A glutamate set among leucines and a methionine marks this largely hydrophobic site on the target, the PTS fructose transporter subunit IIA from Eubacteriales. The binder is a helical minibinder of 87 residues. Every structure here is predicted, and every binding outcome is inferred from those structures rather than measured.

Target sequence: MVRYIFASHYRMADGLKETVEFLTSVNENVYAISAYVTENYNIEEEIKKVFDKFSKEDKVVVMTDVLAGSVNQKFIPYVNENIFLITGINAPLAMELVLLPEECINKEQLSNSVKLARETIQFVNEISSDANEEDE

Starting binder: GLERAVAEAKKEAEALLKEFKDDPVLTAYLRIGQELMDELDVLFEKDRDGTATDEEKERLAFLKAKFRGWNDVLPHMIRRAEKVAAQ

Structure prediction before any mutation:
Amino acid sequence: MVRYIFASHYRMADGLKETVEFLTSVNENVYAISAYVTENYNIEEEIKKVFDKFSKEDKVVVMTDVLAGSVNQKFIPYVNENIFLITGINAPLAMELVLLPEECINKEQLSNSVKLARETIQFVNEISSDANEEDE
Amino acid sequence: GLERAVAEAKKEAEALLKEFKDDPVLTAYLRIGQELMDELDVLFEKDRDGTATDEEKERLAFLKAKFRGWNDVLPHMIRRAEKVAAQ
């Protein structure tokens, strides 16, 4: 079984989960960790609570907001051959990952998915102007 | 309107499923859309016939919004599949 965790500083993870659910109908096995939403938030405890729901046979795809900082760093000890950690998540990547079949969830495929996702971050002003001017 | 857009999207989805049968991400997205569009067709008929319950009218309004989102993002999913196929 594949489990998906969106994790962020504050409520970005909640929003991304809702967006993915709305667009793809994937709503089971999707977890959001919106860190620091309360005064005494304990991110290590919340991460443990989520992982305690999983079995050893589960594949887990963790998607965090930024590389640096406590949210991403607290997941690093969990990484293994079945548990994958991706940072800098965006909507196109989140949609792709929840739609991938379980047998495609592996290091090679996820590396390619990240590569494709980097292409989706664009400054649209440059695309509209430059593309039209380059028509031959 | 929207009913025509749904009919056109159903035809497009069938063609895309054949063309990109080896792309599991696009296939999953298209099948989600097919289920959505099939339910919409049932509810469109009930609304036209005046037989839709208040709950079915609310469901219809939600699914219309969901279809607009799904259909609006579909070109991105197709472009992704084209890039993967070209690799």

At the start, that glutamate, Glu96, forms a salt bridge with binder Arg80. Binder helix 3, which carries Arg80, also covers target Phe22, Leu23, Pro92 and Met95, while helix 2 lies over target Thr24 and Leu99 to Pro101. All substitutions are in the binder.

## Variant 1: Arg80Glu

The short version for Arg80Glu: likely much worse binding than the starting design. Arg80 rests against target Glu96 and pairs with its charge, whereas the variant cannot be placed reliably on the target. Swapping a salt bridge for two facing carboxylates probably turns attraction into repulsion. Arg80 stays.

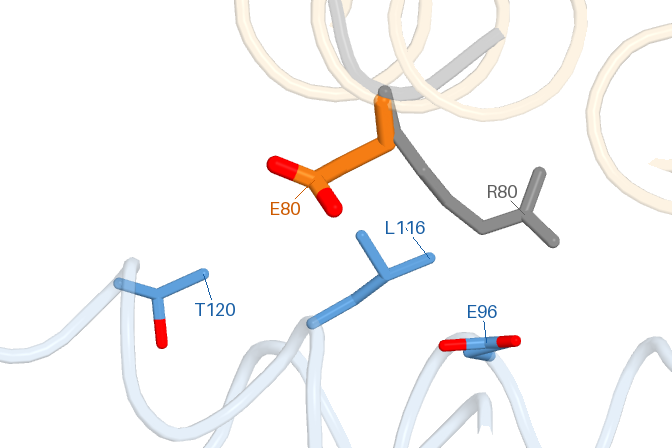
Arg80Glu, with the old side chain in gray, the new one in orange, and target Glu96, Leu116 and Thr120 in blue. Here and below, any dashes link polar atoms that lie close in one sampled model; some don't hold up in repeat predictions, and the text doesn't count them.

## Variant 2: Glu14Ala

Here Glu14Ala is examined, and predicted binding is essentially unaffected. Neither side chain at this helix 1 position keeps a contact with the target, so the lost charge presumably matters little. The starting design remains the running best.

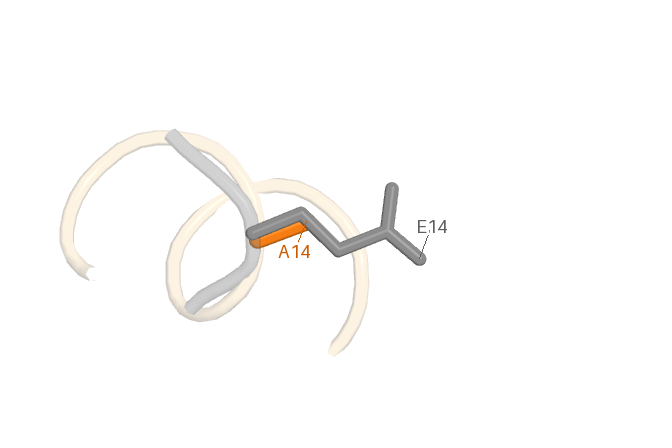
Glu14Ala, with no target residue near enough to draw.

## Variant 3: Ala28Arg

The Ala28Arg variant's predicted affinity is higher than that of the running best. On helix 2, alanine only leans on target Leu99. Arginine keeps that contact and adds a hydrogen bond to the backbone of target Val98. Its long stem and donor-rich tip seem suited to a leucine beside an available carbonyl. This becomes the running best.

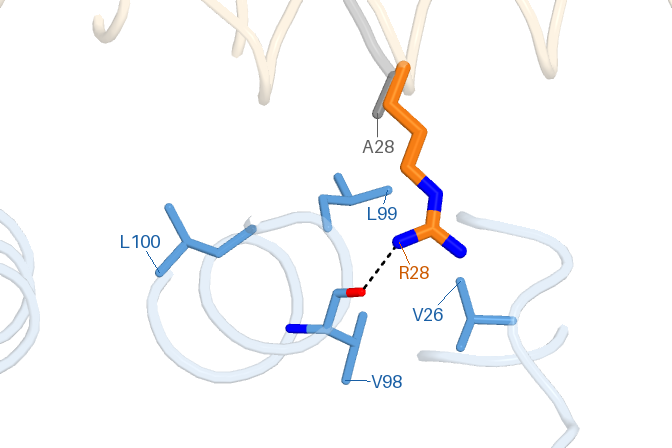
Ala28Arg with target Val26, Val98, Leu99 and Leu100.

## Variant 4: Arg28Glu

Relative to the running best, Arg28Glu is predicted to disfavor complex formation. Glutamate still meets target Leu99 but cannot donate a hydrogen bond to the Val98 backbone, which probably explains the loss. A new contact between binder Tyr29 and target Met95 does not make up for it, and Arg28 is kept.

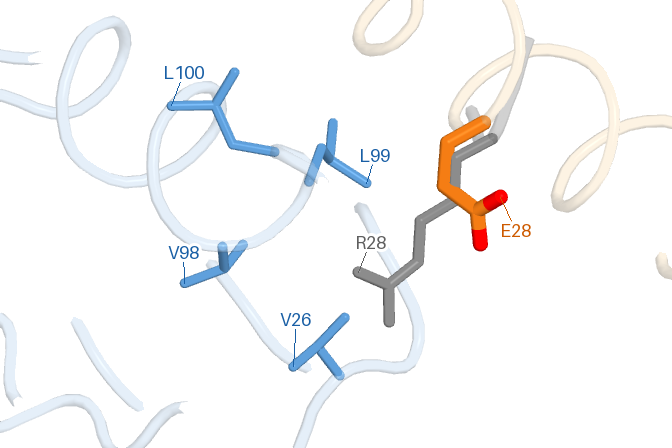
Arg28Glu beside target Val26, Val98, Leu99 and Leu100.

## Variant 5: Val84Tyr

The short version for Val84Tyr: likely no change in binding. Near the end of helix 3, valine just grazes target Leu116. Tyrosine lies against target Glu96 and Leu116 and hydrogen bonds to Glu96, Gln109 and Ser113. The added contacts bring no evident benefit, perhaps because they only replace bonds to water. The substitution is not carried forward.

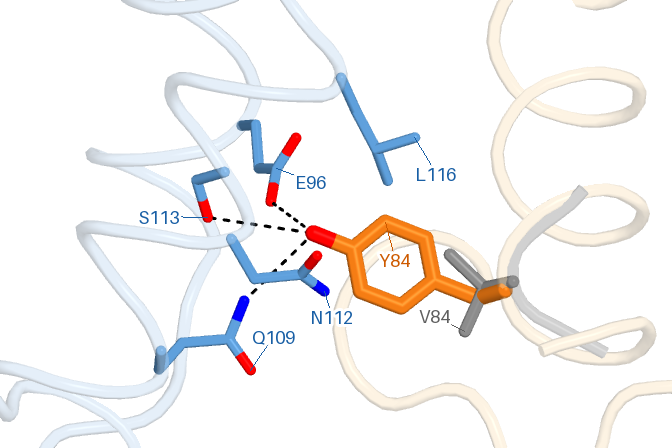
Val84Tyr with target Glu96, Gln109, Asn112, Ser113 and Leu116.

## Variant 6: Tyr29Gln, Ile32Asp and Arg80Lys

Here Tyr29Gln, Ile32Asp and Arg80Lys are examined together, and predicted binding is greatly diminished. On helix 2, position 29 trades its contact with target Leu99 for a hydrogen bond to the Leu23 backbone, and position 32 shifts from target Thr24 to Ser25. Lys80 preserves the salt bridge to target Glu96. Binder Lys66 gives up its hydrogen bond to target Ser25 for backbone bonds at Glu21, Phe22 and Thr24. Lost hydrophobic cover is a plausible cause, but no single substitution can be blamed. None is kept.

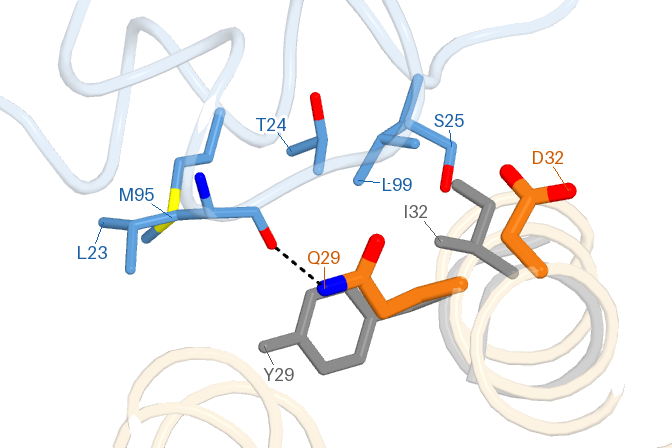
Tyr29Gln and Ile32Asp with target Leu23, Thr24, Ser25, Met95 and Leu99.

## Variant 7: Glu35Lys

The Glu35Lys variant's computed affinity is about the same as that of the running best. This helix 2 position has no lasting target contact with either charge, which probably explains why the reversal is tolerated. Glu35 stays.

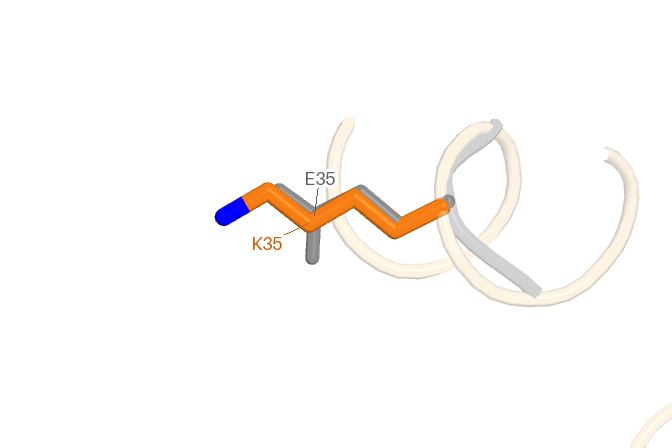
Glu35Lys, with no target residue within drawing range.

## Variant 8: Tyr29Arg

Relative to the running best, Tyr29Arg is predicted to strongly disfavor complex formation. Like glutamine before it, arginine leaves target Leu99 and hydrogen bonds to the Leu23 backbone. With no other substitution involved, this suggests that such a bond is a poor exchange for an aromatic ring against leucine. Tyr29 is retained.

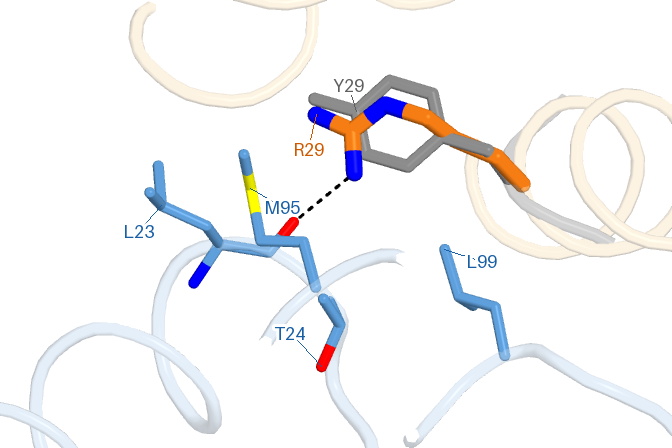
Tyr29Arg with target Leu23, Thr24, Met95 and Leu99.

## Variant 9: Arg28Val

The short version for Arg28Val: likely much worse binding. Valine touches target Leu99 but loses the bond to the Val98 backbone, while binder Tyr29 again picks up target Met95. The drop exceeds that with glutamate, possibly because a beta-branched side chain also sits poorly in a helix. Arg28 stays.

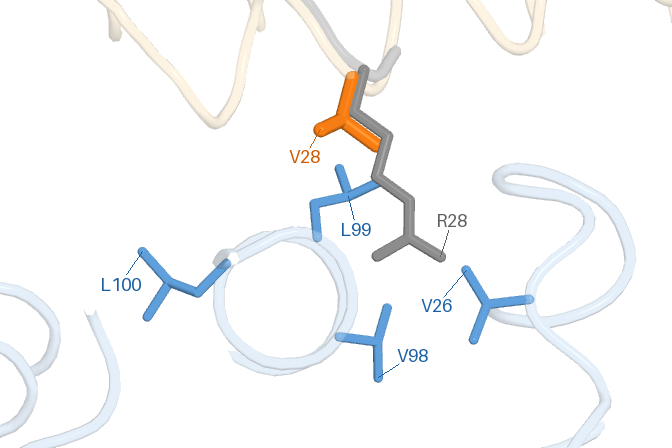
Arg28Val near target Val26, Val98, Leu99 and Leu100.

## Variant 10: Lys66Gly

Here Lys66Gly is examined, and modelled binding is diminished. On helix 3, lysine lays its stem against target Phe22 and hydrogen bonds to Ser25. Glycine hardly reaches Phe22, and binder Phe62 loses its contact with that ring too. These losses, perhaps with a more flexible helix, could explain the result. Lys66 is kept.

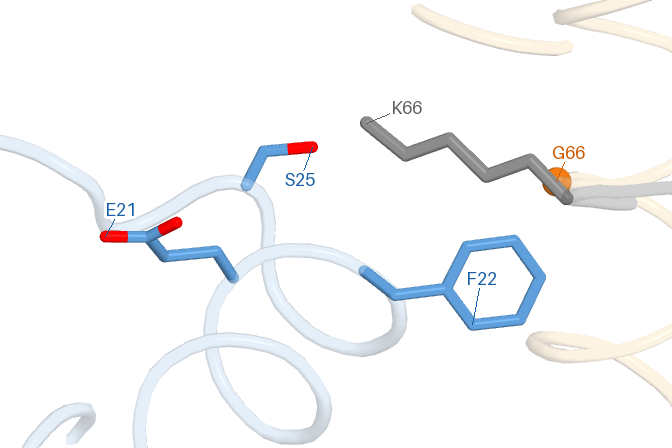
Lys66Gly with target Glu21, Phe22 and Ser25.

## Variant 11: Arg28Ile

The Arg28Ile variant's predicted affinity is far lower than that of the running best. Isoleucine contacts target Pro101 as well as Leu99, but like valine it is beta-branched and offers the Val98 backbone no side-chain donor. Extra hydrophobic contact apparently cannot compensate, and the running best is unchanged.

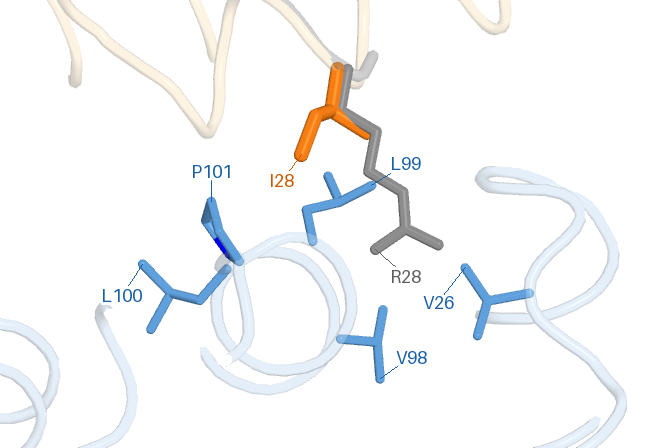
Arg28Ile with target Val26 and Val98 to Pro101.

## Variant 12: Ile32Ser

Relative to the running best, Ile32Ser is predicted to favor complex formation. Isoleucine presses against target Thr24, whereas serine only brushes Thr24 and Ser25, so the contacts do not explain the gain. A small, neutral, polar residue may simply fit better beside these two hydroxyl-bearing residues. Ser32 joins Arg28 in the running best.

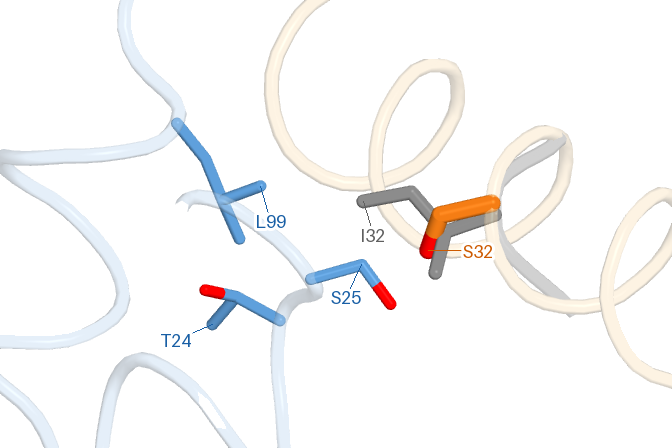
Ile32Ser with target Thr24, Ser25 and Leu99.

## Variant 13: Leu36Val, Gly69Ala and Trp70Met

The short version for Leu36Val, Gly69Ala and Trp70Met together: likely better binding. On helix 3, Gly69 and Trp70 only skim target Leu23. In their place, Ala69 sits against target Phe22 and Met70 against Leu23, and binder Ser32 gains a hydrogen bond to target Ser25. Position 36, on helix 2, holds no target contact before or after. A closer fit around the hydrophobic pair is a reasonable explanation, although the credit cannot be divided. All three are carried forward.

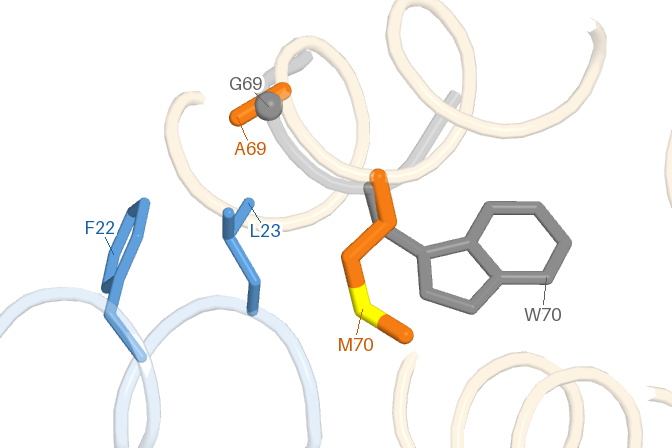
Gly69Ala and Trp70Met with target Phe22 and Leu23.

## Variant 14: Pro24Leu, Arg28Tyr and Val73Lys

Here Pro24Leu, Arg28Tyr and Val73Lys are examined together, and predicted binding is sharply diminished. In the running best, Pro24 on helix 2 meets target Pro101, Arg28 engages target Val98 and Leu99, and Val73 on helix 3 nestles against target Leu23 and Met95. The variant yields no dependable bound arrangement. Burying a lysine charge could be costly, as could losing arginine's backbone bond, but the effects are not separated. The set is dropped.

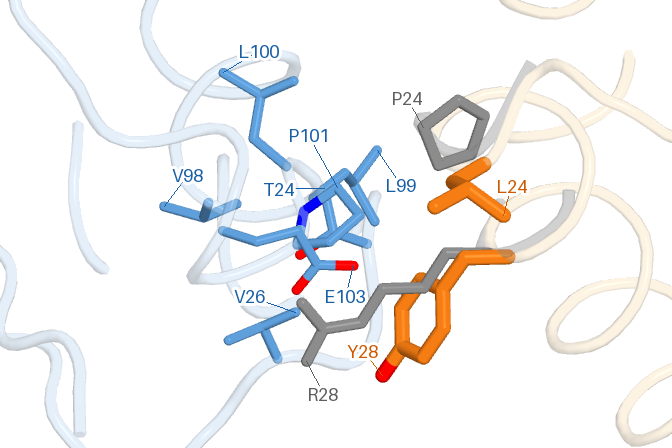
Arg28Tyr and Pro24Leu with target Thr24, Val26, Val98 to Pro101 and Glu103.

## Variant 15: Lys66Leu

The Lys66Leu variant's expected affinity is far lower than that of the running best. Leucine keeps the contact with target Phe22 but cannot hydrogen bond to Ser25, and binder Met70 comes away from target Leu23. As with glycine, the polar bond and a neighboring contact go together, suggesting that lysine helps seat this part of helix 3. Lys66 stays.

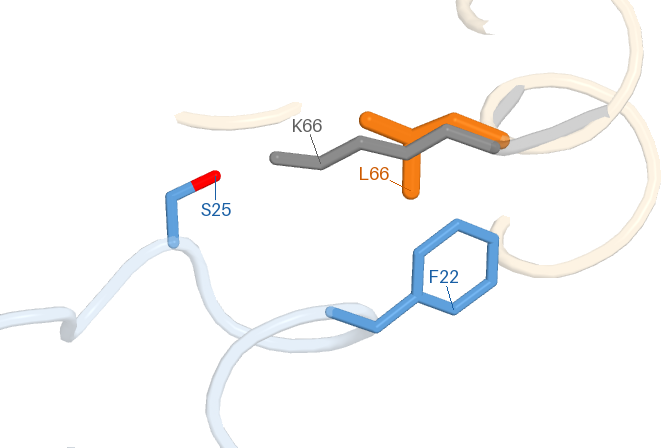
Lys66Leu with target Phe22 and Ser25.

## Variant 16: Glu55Asp

Relative to the running best, Glu55Asp is predicted to leave complex formation about the same. This helix 3 side chain gets shorter, keeps its charge and has no persistent target contact in either form. The substitution is not adopted.

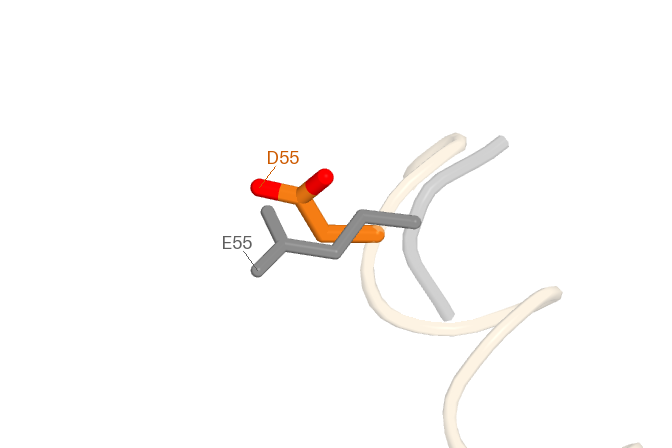
Glu55Asp, with no target residue close enough to show.

## The resulting design

The overall best is variant 13, which carries Ala28Arg, Ile32Ser, Leu36Val, Gly69Ala and Trp70Met. It is predicted to bind far better than the starting design. In its confidently modelled interface, Ser32 hydrogen bonds to both target Ser25 and the Thr24 backbone.

Final binder: GLERAVAEAKKEAEALLKEFKDDPVLTRYLRSGQEVMDELDVLFEKDRDGTATDEEKERLAFLKAKFRAMNDVLPHMIRRAEKVAAQ

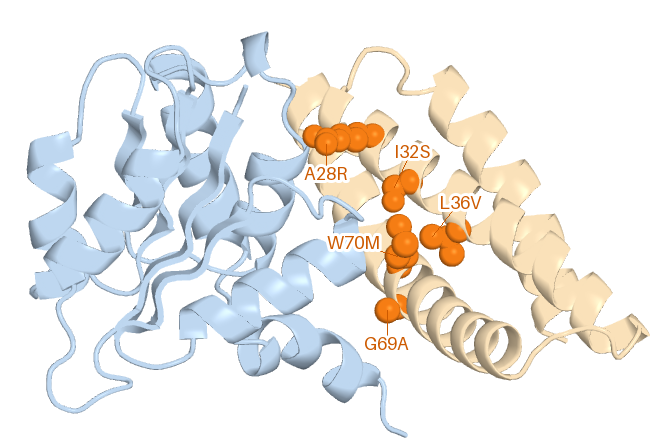
The whole final complex, with the target in pale blue, the binder in pale orange and the side chains that differ from the start as orange spheres.

## What the predictions favor

On binder helix 2, the predictions favor hydrophobic cover for target Leu99, supplied by Tyr29 and the unvaried Val25. They prefer arginine at 28, which reaches the target's Val98 backbone, and a small, neutral serine at 32 beside target Thr24 and Ser25.

On helix 3, they favor a positive charge at 80 opposite target Glu96, and lysine at 66 to serve both target Phe22 and Ser25. Nonpolar Phe62, Ala69, Met70 and Val73 cover target Phe22, Leu23 and Met95, though none is tested alone. The same caution applies to binder Pro24, His76 and Lys83, which meet target Pro92, Pro101 and Glu119 between them.

The changes to avoid are an acid at 80, acidic or beta-branched residues at 28, arginine in place of the ring at 29, and side chains at 66 that give up the hydrogen bond. The substitutions tried away from the interface bring no predicted gain, and neither do the extra contacts of tyrosine at 84.